The target, a Verrucomicrobiota protein of the sigma-70 region 4 family (possibly a single domain of it), had this sequence: MVVLEDQLLLRDLLSSLAVTIPGIMVVGEALEGREALKLCEEEKPDIVMFEMYLPGLNGIEILRQYSPKNPGTRFIAISANFTPDSIRELLELGCHGIVSKSSSAAKLKEGLREVKSGSGYLCPICASLLRESHLVGSAVAKKKNRLSNREREVLQAVAEGFSTKQIAEMLEVSVKTIEAHRANLMKKLDARSAVELTRCAFELGIIELPGQSKPAAYTMPT

The starting design was a minibinder of 66 residues: MTKREIGQGVVDEYERSRRGASRELLKILLRFAGEFFEPLEEVAEDIDDDEVDEAIEVLREALAAQ

Structure prediction before any mutation:
Amino acid sequence: MVVLEDQLLLRDLLSSLAVTIPGIMVVGEALEGREALKLCEEEKPDIVMFEMYLPGLNGIEILRQYSPKNPGTRFIAISANFTPDSIRELLELGCHGIVSKSSSAAKLKEGLREVKSGSGYLCPICASLLRESHLVGSAVAKKKNRLSNREREVLQAVAEGFSTKQIAEMLEVSVKTIEAHRANLMKKLDARSAVELTRCAFELGIIELPGQSKPAAYTMPT
Amino acid sequence: MTKREIGQGVVDEYERSRRGASRELLKILLRFAGEFFEPLEEVAEDIDDDEVDEAIEVLREALAAQ
């Protein structure tokens, strides 16, 4: 398996925990989403354990882009901040396991064993989130969430505070290409500015912004 | 990672975090590190912010006993 987690000590601890399960071997690890996607393409792992939110390219985008091309790969998502909508999206994308970082090590190991065996796993915390949303009936209708892979990558980078020139460098394309993607994003999301695009990224669950949001702190001296 | 490296890594993160960092990462680390330290395993389950300092002391004692 591979382990995709942006917190260095936590990544190494998750790898150490995973290898306690008979028949699991960690063949690679990544802290950043673009490196993580490349690692998956190189190693072709049987299991991917991933954080939903990774710098550069979110783990859910790795699931979305890699899984259709690699039907033998099983995915287990781990995050501190699942929502009912993010859990539903993971299930729709064919994610096999969903485990909250608030779960015990025993629940994480249970999830890994179930995913290794080919079963699905939804930890009790995430199961409760889904039941509560069903009881409340909280379906949020989001229009225009039909973005291309490249458009989601550009939207994440805009929300992380990168300039058009920086995004062009990151994605190895021209500045004009990024300008076209930003224009298409603004049309699709009914947004008129970078500030509105960043708000859309938050509403779509592409970024996590606590009350004192840190788009600049995501990319500024952190 | 060895058990010693795991445990020491969590203690080092605690000391770094006392300088104004969030306790959320420490709670996650302690919950998962409990798998490698029996005295911590019972304390680390369902850990809250005000239990972090106690859990670190349990971890320090477990490290010293190795």

The site on the target combined a largely hydrophobic helical face (Leu9, Leu10, Asp12, Leu13, Leu14, Ser16, Leu17 and Thr20) with nearby Gln7, the strand residue Ile78, a loop from Lys101 to Ser104, and the helical residues Ala105 and Leu108. The binder met this surface mainly with its second helix, assisted by its N-terminus and first helix. All structures and binding outcomes described here were computed predictions, and none was measured experimentally.

The first step combined p.Arg23Asn and p.Ile28Thr, and the predicted effect was positive. Binder position 23, in a loop, made no lasting contact with the target as either residue. In helix 2, Thr28 lay against target Leu10 and Lys101, just as isoleucine had. A smaller, more polar side chain may have suited that boundary between a leucine and a lysine, but neither substitution was tested alone. Both were carried forward in the current lead.

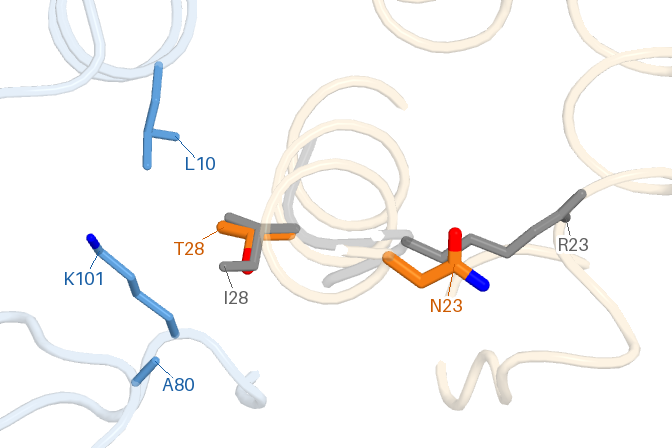
Substitutions p.Ile28Thr and p.Arg23Asn, with old side chains in gray, new ones in orange, and target Leu10, Ala80 and Lys101 in blue. Dashes in these pictures mark polar contacts in a single prediction; the description keeps to bonds found in a majority of the models.

Together, p.Val10Phe, p.Thr28Trp and p.Phe32Met were predicted to destabilize the complex severely. In the current lead, Val10 of helix 1 grazed target Leu9, Thr28 met Leu10 and Lys101, and Phe32 of helix 2 nestled among target Leu10, Leu13, Leu14, Leu17, Ile78, Ser104, Ala105 and Leu108. The variant could not be placed reliably and was dropped. Added bulk, loss of the ring at position 32, or both may have been responsible.

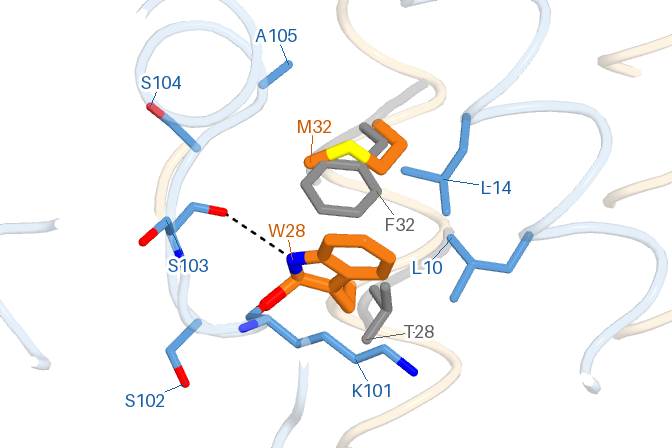
Substitutions p.Phe32Met and p.Thr28Trp, with target Leu10, Leu14 and Lys101 through Ala105.

With p.Phe36Arg, the modelled interface deteriorated sharply. Phe36, in binder helix 2, had covered target Leu13, Ser16, Leu17 and Thr20, whereas the arginine variant had no dependable bound arrangement. A flexible, charged side chain was probably a poor cover for these leucines, and phenylalanine stayed.

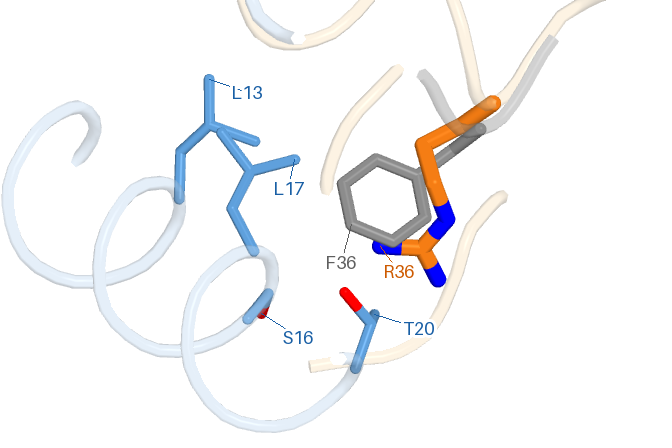
Substitution p.Phe36Arg beside target Leu13, Ser16, Leu17 and Thr20.

The next substitution, p.Thr28Glu, was predicted to be strongly deleterious. Binder Thr28 had rested on target Leu10 and Lys101, but with glutamate the binding geometry became uncertain. A nearby lysine does not guarantee a salt bridge, and the cost of stripping water from a carboxylate beside a leucine may have outweighed any attraction.

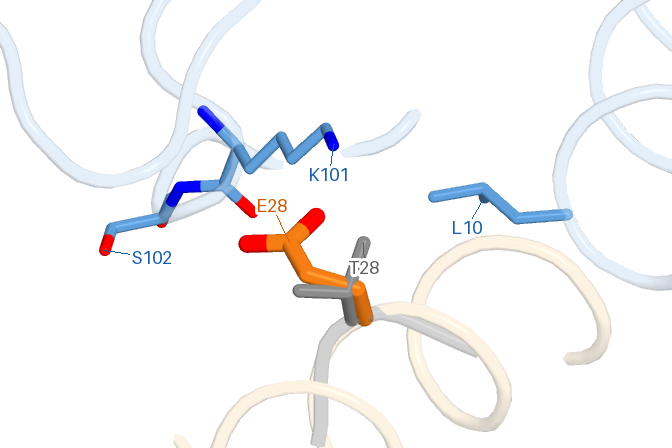
Substitution p.Thr28Glu, laid onto the earlier design's pose, with target Leu10, Lys101 and Ser102.

For p.Met1Val, p.Leu25Ala and p.Phe32Ile in combination, the predicted effect was negative. Binder Met1 had contacted target Leu9 and Asp12 and made a backbone hydrogen bond to Ser16, while valine only brushed Asp12 and Ser16. Leu25 in helix 2 had leaned on target Gln7 and Leu10, while alanine scarcely reached Gln7. Ile32 retained only target Leu13, Leu14, Leu17 and Leu108. All three side chains shrank, and new contacts elsewhere, including a hydrogen bond from binder Thr28 to the target Lys101 backbone, apparently failed to compensate.

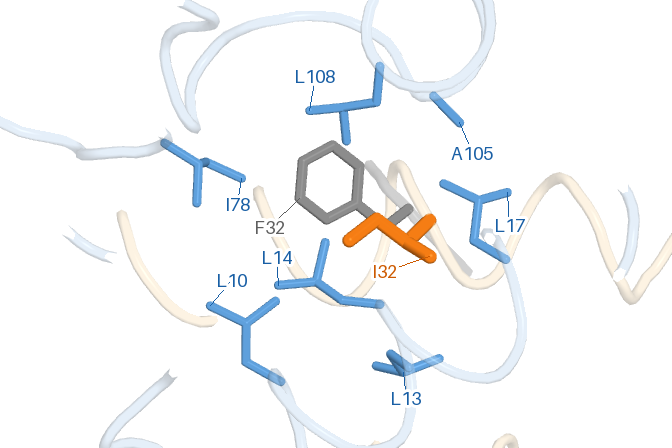
Substitution p.Phe32Ile among target Leu10, Leu13, Leu14, Leu17, Ile78, Ala105 and Leu108.

On its own, p.Phe32Tyr was predicted to destabilize the complex. Tyrosine preserved most of the ring's contacts but lost target Ile78 and Ser104, while binder Glu35 picked up target Ala105. The only chemical addition was a hydroxyl, which suggested that this hydrophobic pocket accommodated a polar tip poorly. The current lead kept Phe32.

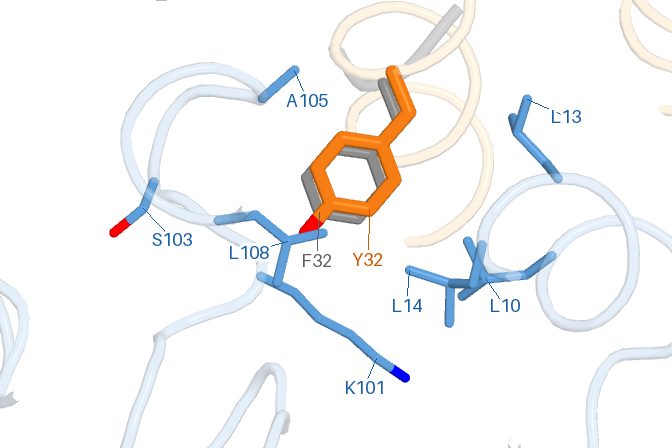
Substitution p.Phe32Tyr with target Leu10, Leu13, Leu14, Lys101, Ser103, Ala105 and Leu108.

The substitution p.Glu35Phe was predicted to be neutral and was not retained. Glu35, in binder helix 2, had formed a salt bridge with target Lys109. Phenylalanine still lay against that lysine and also reached target Thr20, so new packing may have roughly balanced the lost charge pair.

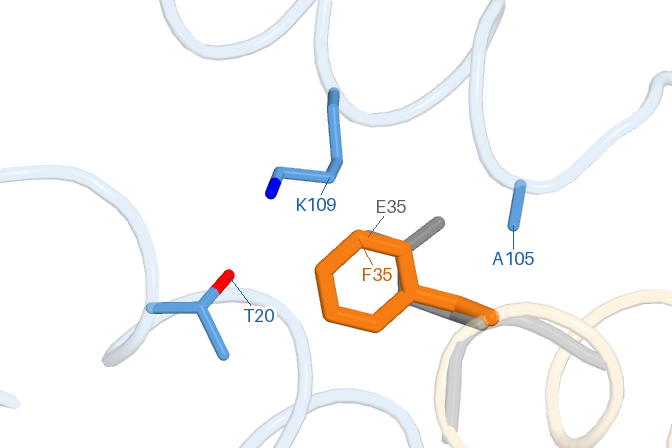
Substitution p.Glu35Phe near target Thr20, Ala105 and Lys109.

At the same position, p.Glu35Ala was predicted to be beneficial and entered the current lead. Alanine gave up the salt bridge and touched target Leu17, with which binder Phe32 lost contact. The charge pair therefore seemed dispensable. Alanine's small size and strong preference for helices could explain why it helped where phenylalanine had not.

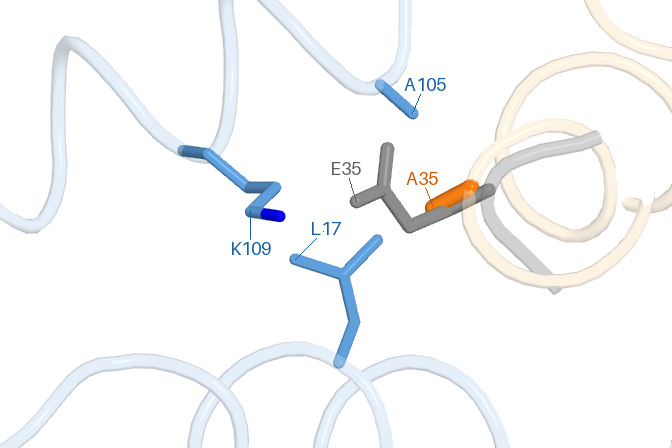
Substitution p.Glu35Ala near target Leu17, Ala105 and Lys109.

Next came p.Ala21Glu, which was predicted to stabilize the complex and was also kept. This binder loop position had no persistent contact with the target before or after, so the contacts did not explain the gain. An influence on loop conformation or overall charge was possible.

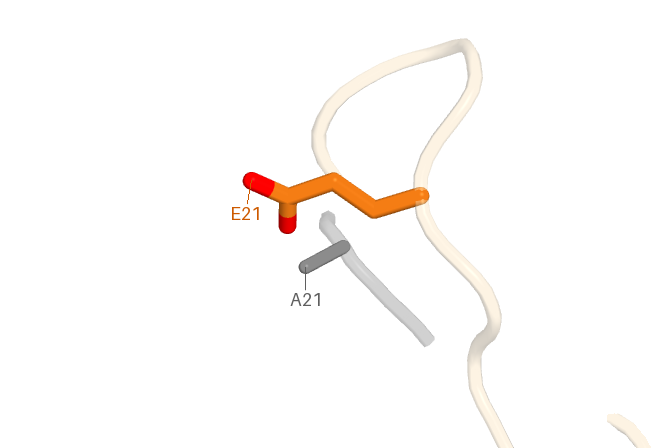
Substitution p.Ala21Glu, with no target residue close enough to be drawn.

The predicted effect of p.Leu25Pro was negative. Binder Leu25 had engaged target Gln7 and Leu10, but proline made only glancing contact with Gln7, much as alanine had earlier. Lost packing was a plausible cause, and proline, which lacks a backbone amide hydrogen, may also have disturbed helix 2.

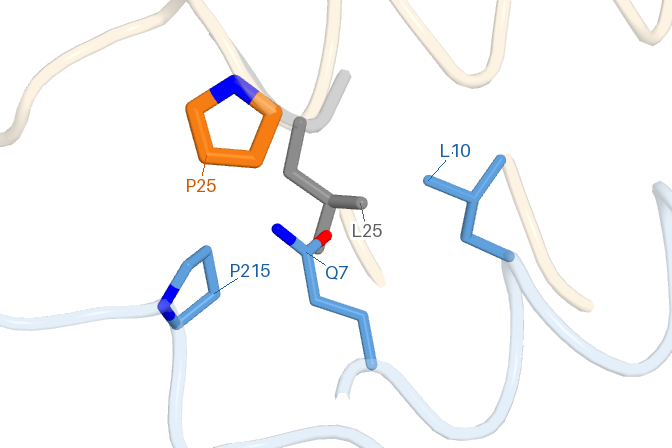
Substitution p.Leu25Pro with target Gln7, Leu10 and Pro215.

A step combining p.Ala33Leu, p.Glu45Ala and p.Asp48Thr left predicted binding about the same. In helix 2, Leu33 settled against target Leu13, which alanine had hardly reached. Position 45 in helix 3 lost a faint contact with target Ser104, and loop position 48 stayed off the interface. Binder Ile6, Arg31 and Phe32 gained target Asp12, Ser104 and Leu17, respectively, but Met1 lost its hydrogen bond to target Ser16. Gains and losses may have cancelled, and none of the substitutions was kept.

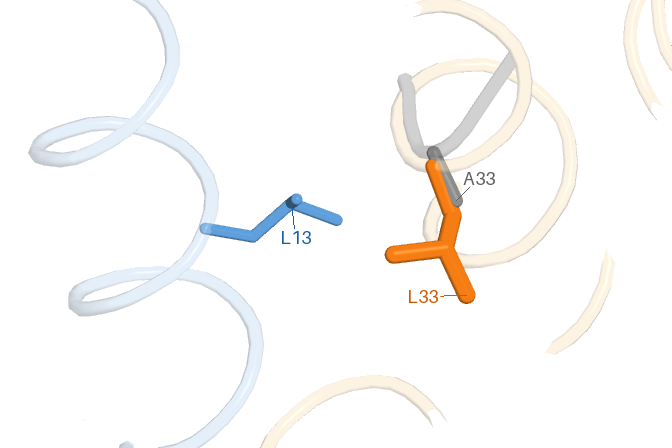
Substitution p.Ala33Leu beside target Leu13.

At the binder's N-terminus, p.Met1Arg was predicted to be neutral. Arginine maintained the contacts with target Leu9 and Asp12 and formed a salt bridge with the latter, while the backbone hydrogen bond to Ser16 disappeared. Charge pairs at flexible chain ends often contribute little, which may have applied here. Met1 remained.

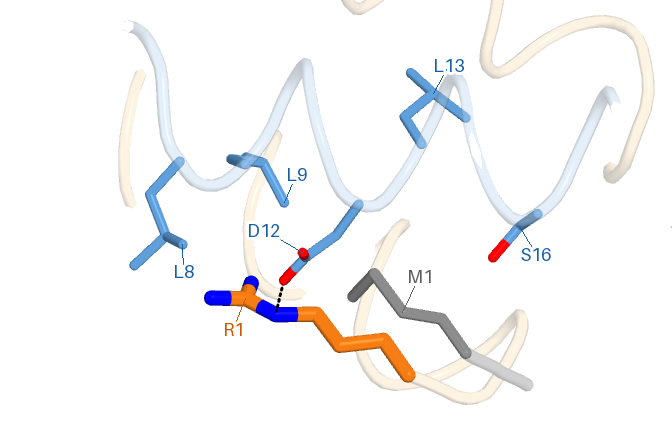
Substitution p.Met1Arg with target Leu8, Leu9, Asp12, Leu13 and Ser16.

The substitution p.Asp46Asn made no appreciable difference to the prediction and was set aside. Neither residue at this binder loop position held a contact with the target, consistent with its charge mattering little.

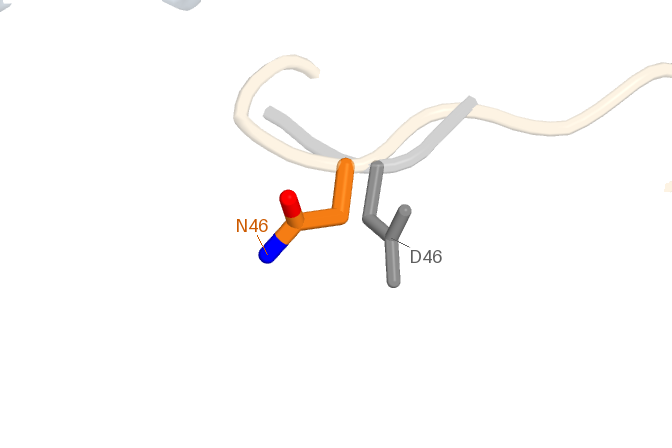
Substitution p.Asp46Asn, with no target residue near enough to appear.

When p.Met1Arg was paired with p.Arg31Tyr, the modelled interface deteriorated greatly. Arg31, in binder helix 2, had hydrogen-bonded to the backbone of target Lys101 and rested against Ser102. Tyrosine kept only the Ser102 contact, binder Arg1 touched only target Asp12, and the binder shifted on the site. Since p.Met1Arg alone had been neutral, the change at position 31 was the likelier cause.

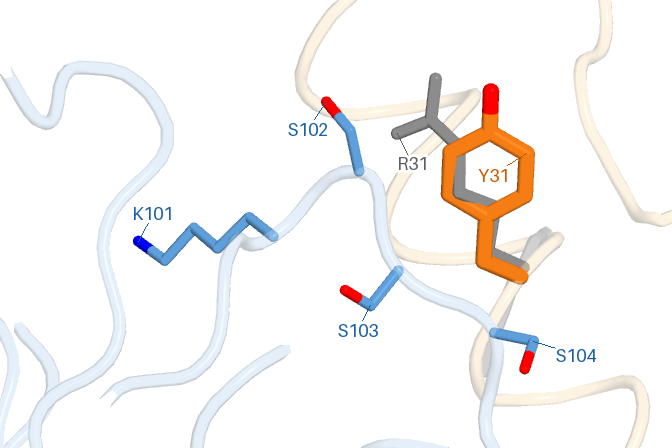
Substitution p.Arg31Tyr beside target Lys101, Ser102, Ser103 and Ser104.

The single substitution p.Arg31Trp had a strongly negative predicted effect. Tryptophan lay against target Lys101 and Ser102 but did not reproduce the hydrogen bond. Both aromatic replacements had thus lost the same bond, suggesting that this loop favored arginine's long reach and hydrogen-bond donors over a broad ring. Arg31 stayed in the current lead.

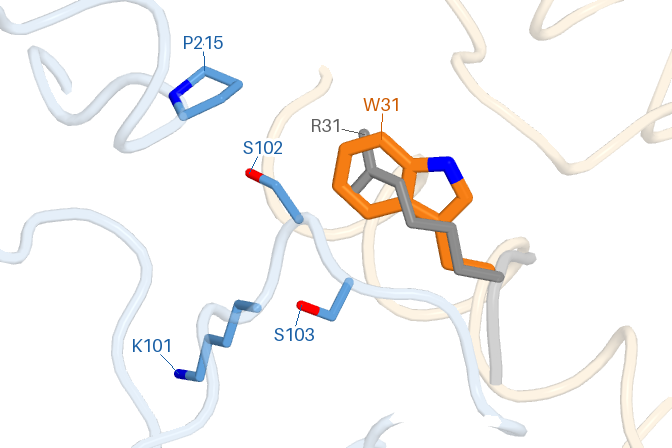
Substitution p.Arg31Trp with target Lys101, Ser102, Ser103 and Pro215.

In binder helix 1, p.Gly9Ala was predicted to be neutral. The added methyl group firmed up a marginal contact with target Leu9, and binder Ala35 regained a contact with target Leu17 that had lapsed in the current lead. These small additions apparently counted for little, and glycine was retained.

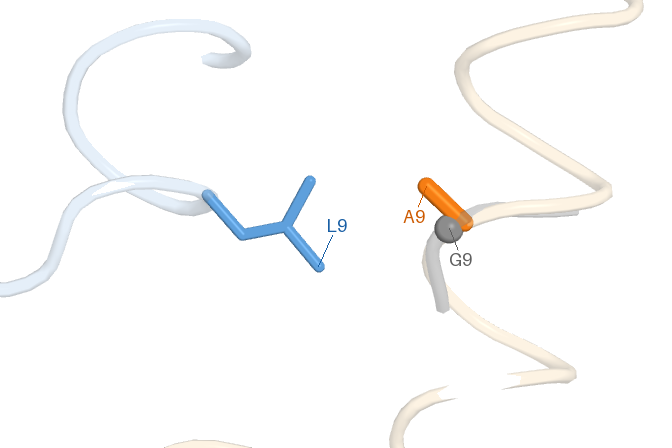
Substitution p.Gly9Ala beside target Leu9.

With p.Ile6Leu, p.Leu29Ala and p.Val58Ile, the modelled interface improved, and all three joined the current lead. In helix 1, Leu6 spanned target Asp12, Leu13 and Ser16, where isoleucine had met only Leu13. In helix 2, Ala29 kept target Leu9 but released Leu10, and position 58 in helix 4 remained outside the interface. Binder Val10 and Glu13 closed onto target Leu9, Phe32 exchanged target Leu10 for Leu17, and Met1 lost target Leu9 and its bond to Ser16. Helix 1 may have seated more closely, though no single substitution could be credited.

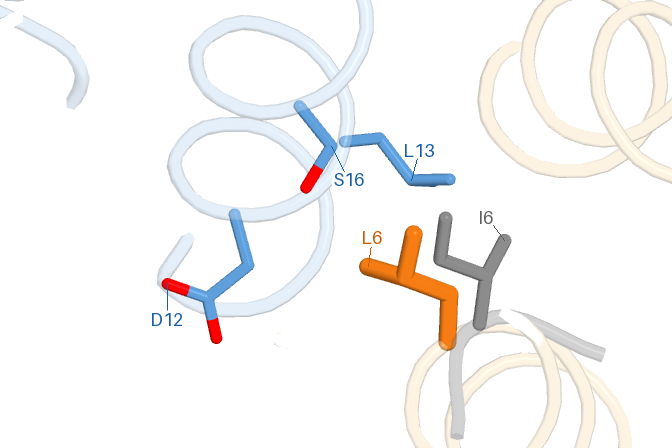
Substitution p.Ile6Leu with target Asp12, Leu13 and Ser16.

The substitution p.Phe32Gln was predicted to be highly deleterious. Binder Phe32 had occupied the space among target Leu14, Leu17, Ile78, Ala105 and Leu108. Glutamine kept only Ala105 and formed a hydrogen bond to the target Ser103 backbone, which presumably could not repay the loss of so much hydrophobic packing.

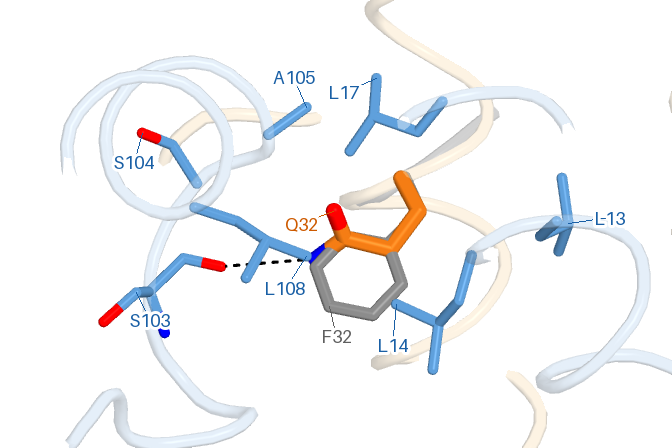
Substitution p.Phe32Gln among target Leu13, Leu14, Leu17, Ser103, Ser104, Ala105 and Leu108.

The best design overall carried p.Ile6Leu, p.Ala21Glu, p.Arg23Asn, p.Ile28Thr, p.Leu29Ala, p.Glu35Ala and p.Val58Ile. Its predicted binding was far better than that of the starting design, and its interface was modelled with confidence.

Its sequence was: MTKRELGQGVVDEYERSRRGESNELLKTALRFAGAFFEPLEEVAEDIDDDEVDEAIEILREALAAQ

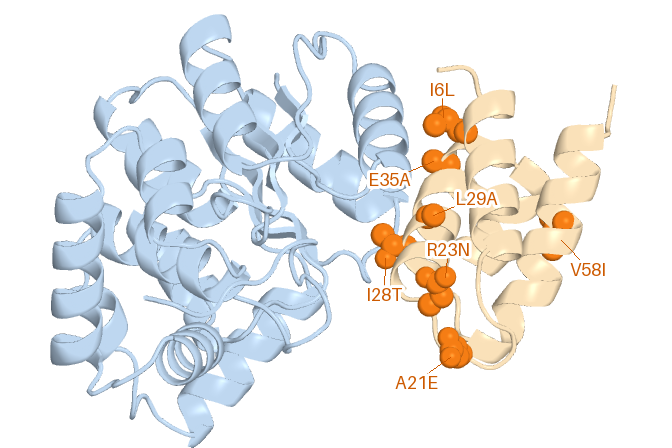
The whole final complex, with the target in pale blue, the binder in pale orange, and side chains that differ from the start as orange spheres.

Against this target, the predictions favored a binder anchored by three residues of helix 2. Phe32 filled the hydrophobic pocket formed by target Leu14, Leu17, Ile78, Ala105 and Leu108, and every variant that replaced it fared worse, even with tyrosine. Phe36 laid a second nonpolar ring over target Leu13, Ser16 and Leu17. Arg31 supplied a hydrogen bond to the target Lys101 backbone.

Around these anchors, the favored arrangement had binder Leu25 on target Gln7 and Leu10, a small uncharged Thr28 by target Leu10 and Lys101, and alanine at position 35. Binder Leu6 and Ala29 were favored as part of a group with Ile58, and Glu21 helped without a direct contact. Salt bridges to target Asp12 or Lys109 brought no evident advantage. The changes to avoid in the binder, according to the predictions, were polar side chains at position 32, arginine at 36, glutamate at 28, aromatic rings at 31 and proline at 25.